The target is a GOLD domain-containing protein from Nostocales.

Target sequence: MTSLNHRPIKTLAQGKSIQLSEKHVKTDKFFIHKTLRDGGRIRFKVRYSAELTDFCLLEIILMNAQTETQIASMTIPNGGSTIKVQEQEQEFSIWESGDYYFLFKMSSPSGTFLIEEYHLYWLIS

Starting binder sequence: SRILRYAIFFLRQLPFPEDVRHKKPGIERFIRRNADSPEEAERLIRELRENTPQIIAQLERQQ

The two are predicted to dock like this:
């Protein structure tokens, strides 16, 4: 039993210490076994900081590695400043088993993000 | 437009109304960089400016 409202969870992917600047970053691939259970939820959590000179979107994209198509995304607007540690979370659906990866991008060459940690997990219902 | 929605969301989260005026030039540069065309950029910037009074009023109410 897990602590997320006493429901089990399964870690699908995680990573640490991604430095993102104007060149986007593609993570290593990971395999997702999608169980065919109704009501399961997949969550993505990210913790990051930044040094930015101008307004910039942090874009985090879950990609199907075989088809090279976007499955889900999280987009976070940030002002041109020093950004202290921020945590953000979003839910989305993944319907197929397969290989996936994350693509991290910034919308303009406005400085640097540090992705301190991210976690993709499934809430089993 | 996706880029305008993110810009407006950011402005609505600012702590003080005067921050809107200070942050707007950077947002307009972002729109010009990221819009599909110069015509789209000017349309989005006009829409941003039309939304500015409402955003400022919202932030003033939160003080």

All structures and binding outcomes described here are computed predictions, not measurements.

## Variant 1

In the starting binder, the first reference, Ile27 rests on target Phe55, Arg33 salt-bridges target Asp54 and hydrogen-bonds to Ser108, and Asn34 grazes target Ser107. If only predicted improvements are kept, does Ile27Tyr/Arg33Leu/Asn34Ser qualify?

Result: It doesn't; predicted binding drops sharply. No reliable pose emerges, and the three mutations' effects cannot be separated.

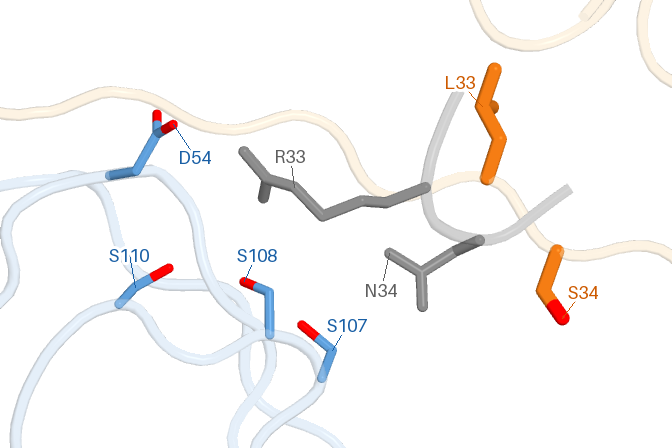
Arg33Leu/Asn34Ser overlaid on the reference pose near target Asp54, Ser107 and Ser108, with old side chains gray, new ones orange and target residues blue. These views use one predicted model apiece and draw its polar contacts as dashes; a bond that most other predictions lack is treated as absent in the text.

## Variant 2

Binder Arg29, on helix 2, forms a salt bridge with target Asp54. What happens to affinity when Arg29Asn is introduced?

Result: Predicted affinity falls. The binder's placement becomes uncertain, probably because short, neutral asparagine cannot replace the charge pairing.

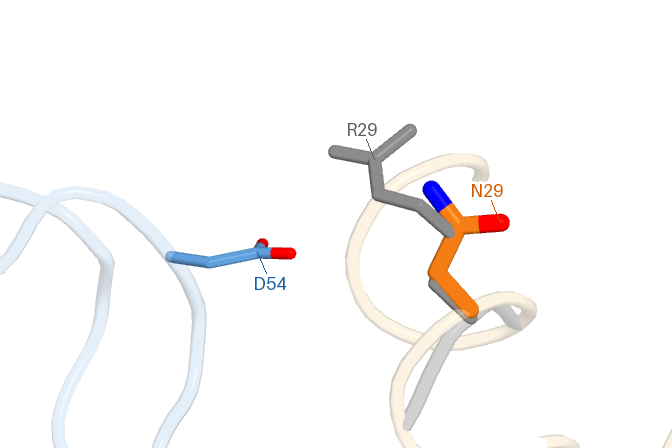
Arg29Asn beside target Asp54.

## Variant 3

Binder Lys23, on helix 2, only brushes target Gly80. Is Lys23Tyr a gain, a loss or neutral for binding?

Result: A predicted gain, and this variant becomes the reference. Tyr23 lies against target Gly79. Glycine leaves the loop backbone accessible, and covering it plausibly helps.

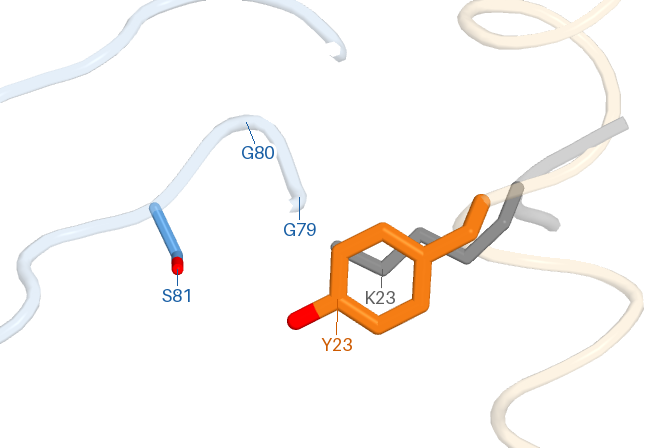
Lys23Tyr beside target Gly79, Gly80 and Ser81.

## Variant 4

Binder Gly26, on helix 2, makes marginal contact with target Asp54 and Phe55. Does Gly26Tyr qualify as an improvement?

Result: It doesn't; modelled binding is far weaker. Tyr26 presses against target Asp54, and binder Tyr6 gains a hydrogen bond to target Thr75. Despite these additions, the bulky ring may crowd Asp54 or shield its charge from water.

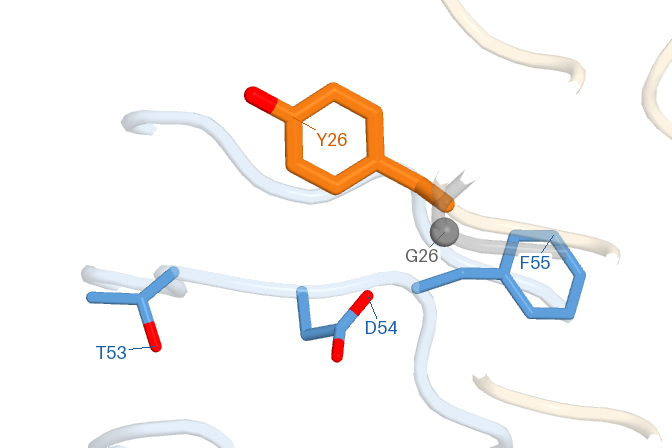
Gly26Tyr beside target Thr53, Asp54 and Phe55.

## Variant 5

Binder Phe10, on helix 1, covers target Phe55, Pro77, Asn78 and Gly79. Binder Tyr23 also meets Gly79, and binder Phe30 contacts target Phe55 and Leu57. How does affinity respond to Phe10Val/Tyr23Asn/Phe30Leu?

Result: Predicted affinity falls steeply. No dependable pose is found. Removing three aromatic rings together probably strips away too much packing surface.

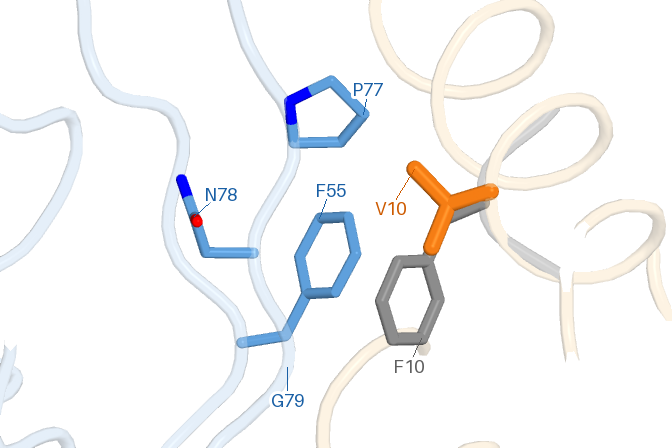
Phe10Val overlaid on the reference pose near target Phe55, Pro77, Asn78 and Gly79.

## Variant 6

In the reference, binder Arg33 on helix 2 leans on target Ser108 and hydrogen-bonds to it. Is Arg33Tyr a gain, a loss or neutral?

Result: A computed gain, so Tyr33 joins Tyr23 in the reference. The ring spreads across target Ser107, Ser108 and Pro109, while binder Asn34 gains a hydrogen bond to the Ser107 backbone. Tyrosine seems to fit this loop better than flexible arginine.

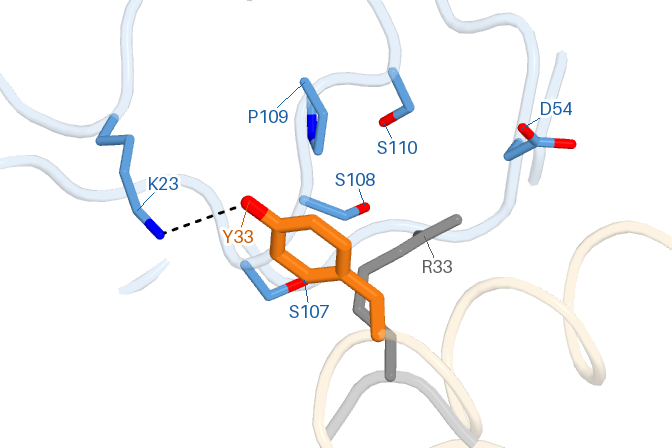
Arg33Tyr beside target Ser107, Ser108 and Pro109.

## Variant 7

Binder Phe30, on helix 2, spans target Phe55 and Leu57. Does Phe30Val earn a place by improving binding?

Result: It doesn't; predicted binding goes down. Val30 keeps Phe55 but loses Leu57. Binder Ile3 picks up Leu57, while binder Phe9 leaves target Pro77. Valine is probably too small to bridge this hydrophobic patch.

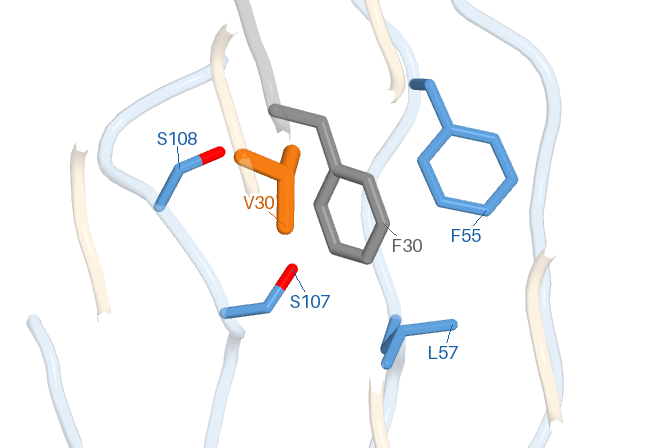
Phe30Val beside target Phe55 and Leu57.

## Variant 8

Binder Phe10 sits against target Phe55, Pro77, Asn78 and Gly79. What happens to affinity with Phe10Tyr?

Result: Computed affinity drops sharply. Tyr10 keeps those neighbours and adds a hydrogen bond to the Gly79 backbone, while binder Arg2 loses one to target Thr75. The contacts do not explain so large a loss; partly burying the hydroxyl may be costly.

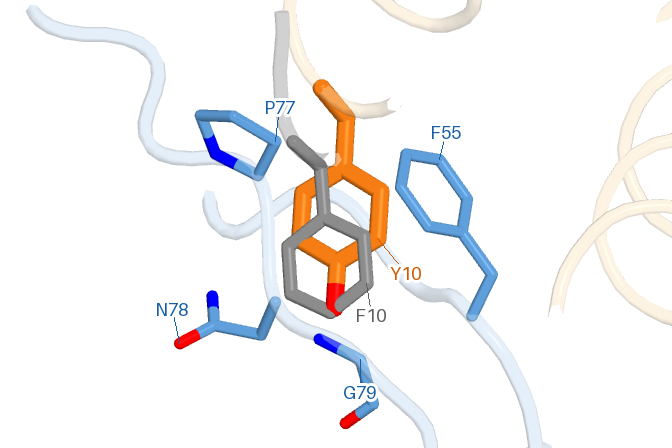
Phe10Tyr beside target Phe55, Pro77, Asn78 and Gly79.

## Variant 9

Along binder helix 2, Arg29 pairs with target Asp54, Phe30 covers target Phe55 and Leu57, and Tyr33 lies along target Ser107 to Pro109. Is Arg29Tyr/Phe30Pro/Tyr33Trp a gain, a loss or neutral?

Result: A large predicted loss. The binder cannot be placed reliably. The charge facing Asp54 is gone and proline may distort the helix, though neither effect is isolated here.

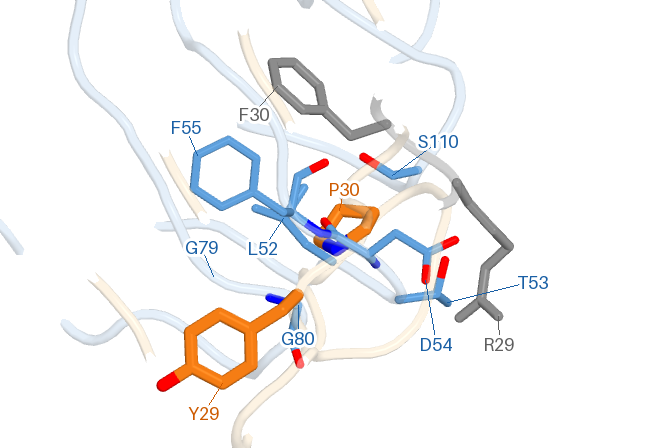
Arg29Tyr/Phe30Pro overlaid on the reference pose near target Asp54 and Phe55.

## Variant 10

Binder Arg29 pairs with target Asp54, while binder Tyr33 and Asn34 hold the target's Ser107 loop through packing and a backbone hydrogen bond. Does Arg29Gln/Tyr33Ala/Asn34Val qualify as an improvement?

Result: It doesn't; expected binding is much weaker. The pose is unresolved, plausibly because a charge, a ring and a hydrogen-bonding side chain disappear together.

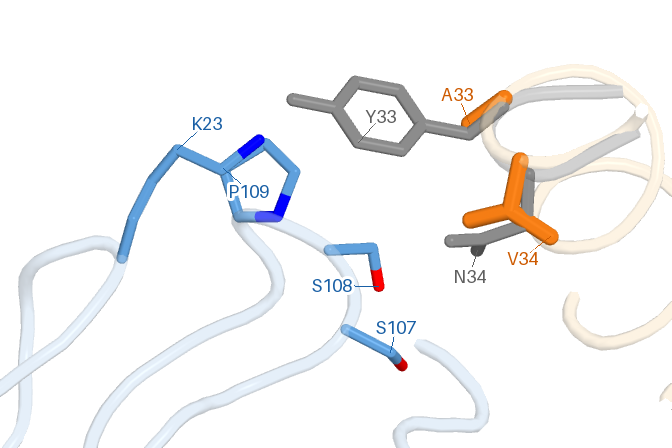
Tyr33Ala/Asn34Val overlaid on the reference pose near target Ser107, Ser108 and Pro109.

## Variant 11

In the binder, Tyr23 meets target Gly79, Gly26 skims target Asp54 and Phe55, and Tyr33 covers target Ser107 to Pro109. What does Tyr23Glu/Gly26Ser/Tyr33Glu do to affinity?

Result: Predicted affinity falls. Glu23 keeps Gly79 and hydrogen-bonds to the target's Gly80 backbone; Ser26 contacts Asp54 and bonds to the Phe55 backbone. However, Glu33 scarcely reaches Ser108, and binder Phe9 loses target Pro77. Lost packing, and perhaps added negative charge near Asp54, may outweigh the new bonds.

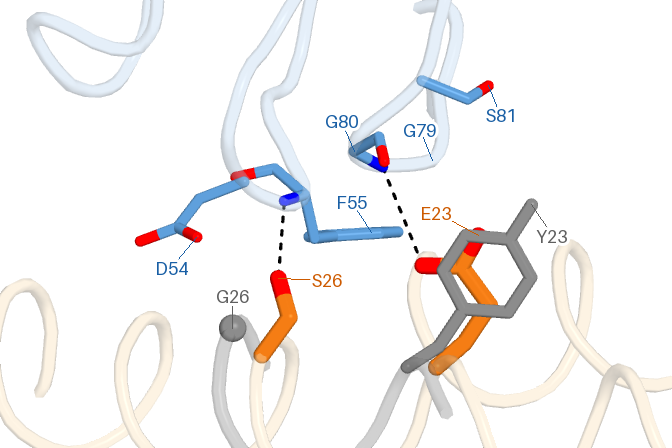
Tyr23Glu/Gly26Ser beside target Asp54, Phe55, Gly79 and Gly80.

## Variant 12

Binder Gly26 lightly touches target Asp54 and Phe55, binder Phe30 spans target Phe55 and Leu57, and binder Tyr33 lines the target's Ser107 loop. Is Gly26Ser/Phe30Thr/Tyr33Arg a gain, a loss or neutral?

Result: A large modelled loss, with a shifted pose. Ser26 hydrogen-bonds to Asp54, but Thr30 retains only Phe55 and Arg33 only target Pro109. Binder Tyr6 and Phe9 lose target Leu57 and Pro77, respectively. Weakened hydrophobic packing may let the binder slip.

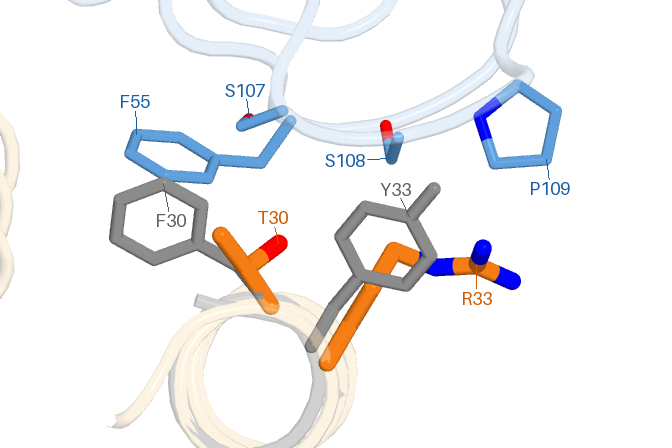
Phe30Thr/Tyr33Arg near target Phe55 and Pro109, with the reference binder overlaid on the variant's pose.

## Variant 13

Binder Phe10 and Phe30 both contact target Phe55, and binder Tyr33 rests on target Ser107 to Pro109. Does Phe10Tyr/Phe30Leu/Tyr33Thr make the cut for improved binding?

Result: It doesn't; predicted binding falls steeply, leaving no trustworthy pose. Phe10Tyr is already damaging alone, so the cost of the other mutations is unclear.

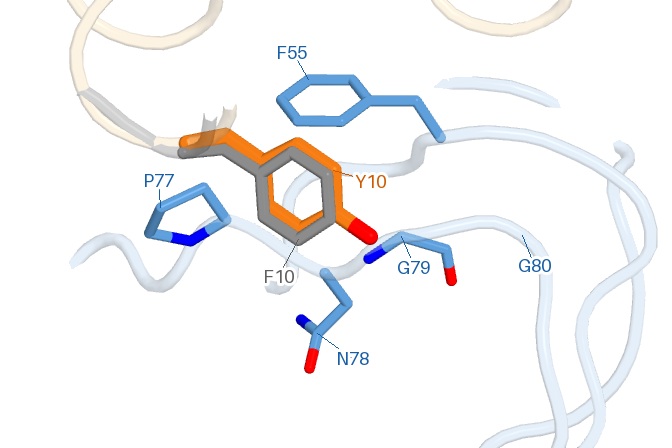
Phe10Tyr overlaid on the reference pose near target Phe55, Pro77 and Gly79.

## Variant 14

In the binder, Ala7 on helix 1 just reaches target Phe55, Tyr23 lies on target Gly79, and Gln62 on helix 3 has no lasting target contact. What happens to affinity with Ala7Ile/Tyr23Gln/Gln62Arg?

Result: Predicted affinity rises greatly, and all three mutations enter the reference. Ile7 packs against Phe55, Gln23 keeps Gly79 and hydrogen-bonds to the target's Gly80 backbone, and Arg62 makes no persistent contact. Fuller hydrophobic packing and a neutral hydrogen-bonding partner may both help, but neither is tested alone.

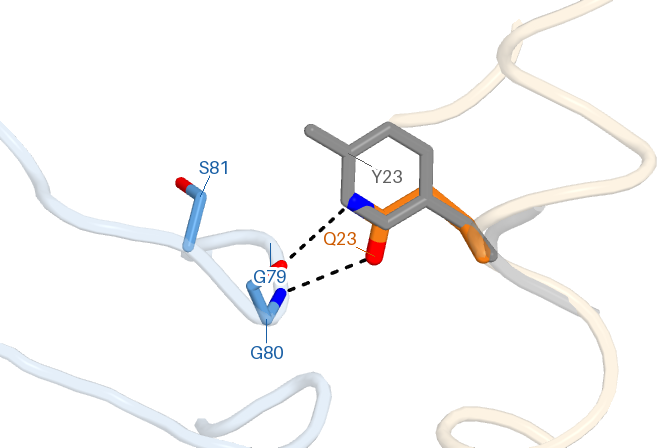
Tyr23Gln beside target Gly79, Gly80 and Ser81.

## Variant 15

Binder Tyr33 now sits against target Ser108 and Pro109. Is Tyr33Phe a gain, a loss or neutral?

Result: A large computed loss, with no well-defined pose. Only the hydroxyl is removed, suggesting that a ring alone is insufficient beside this polar loop. The reference's contacts do not reveal why.

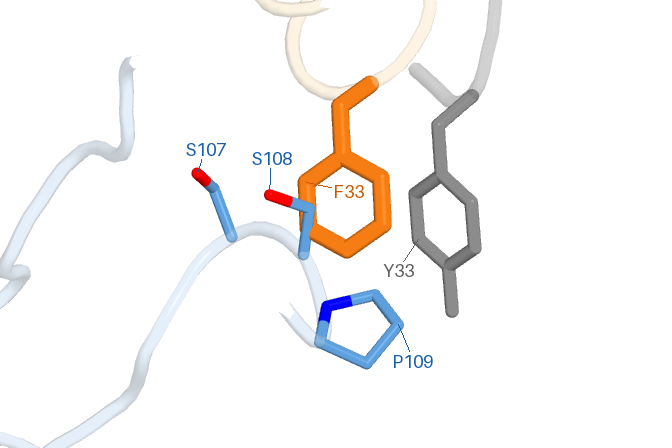
Tyr33Phe overlaid on the reference pose near target Ser107, Ser108 and Pro109.

## Variant 16

On binder helix 1, Arg2 salt-bridges target Glu59, and Tyr6 covers target Leu57, Thr75 and Pro77. Binder Asn34 hydrogen-bonds to the target's Ser107 backbone. Does Arg2Ser/Tyr6Pro/Asn34Thr qualify as an improvement?

Result: It doesn't; predicted binding is far weaker. Ser2 loses the salt bridge, Pro6 keeps only Leu57 and Thr75, and Thr34 merely grazes Ser107, which binder Phe30 now contacts. Lost interactions and proline's strain on the helix may all contribute.

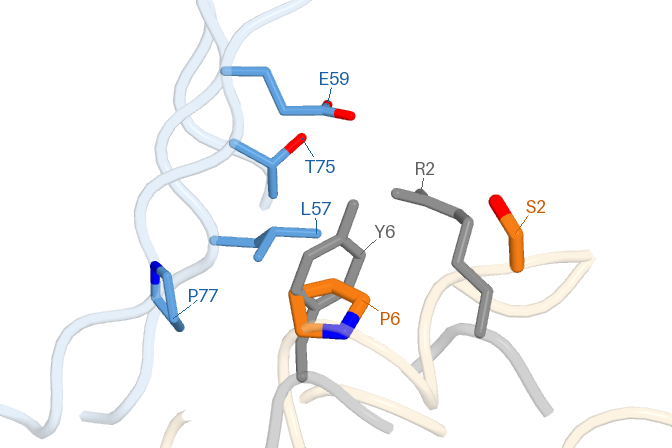
Arg2Ser/Tyr6Pro beside target Leu57, Glu59, Thr75 and Pro77.

## What does this target want from a binder?

The best design is variant 14, carrying Ala7Ile/Lys23Gln/Arg33Tyr/Gln62Arg relative to the start. It is predicted to bind far better, with a confidently modelled interface.

Final sequence: SRILRYIIFFLRQLPFPEDVRHQKPGIERFIRYNADSPEEAERLIRELRENTPQIIAQLERRQ

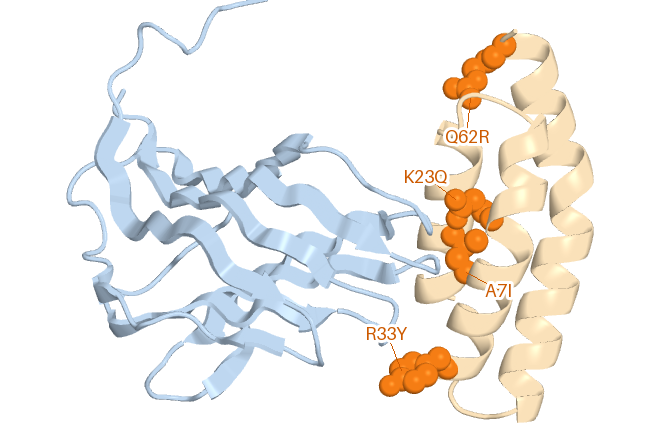
The final complex, with the target pale blue, the binder pale orange and side chains that differ from the start as orange spheres.

The predictions favor a hydrophobic centre around target Phe55, Leu57 and Pro77, supplied by binder Tyr6, Ile7, Phe9, Phe10, Ile27 and Phe30. Single mutations support phenylalanine over tyrosine at position 10 and over valine at 30.

Around that centre, they favor binder Arg29 opposite target Asp54 and binder Tyr33, hydroxyl included, against target Ser108 and Pro109. Binder Arg2 pairs with target Glu59, and the amides of binder Gln23 and Asn34 bond to target loop backbones, although these contributions are not isolated.

The predictions discourage a bulky ring at binder position 26 and, less directly, prolines in the contacting helices. Extra hydrogen bonds are no guarantee, since several variants gain them and still lose predicted affinity.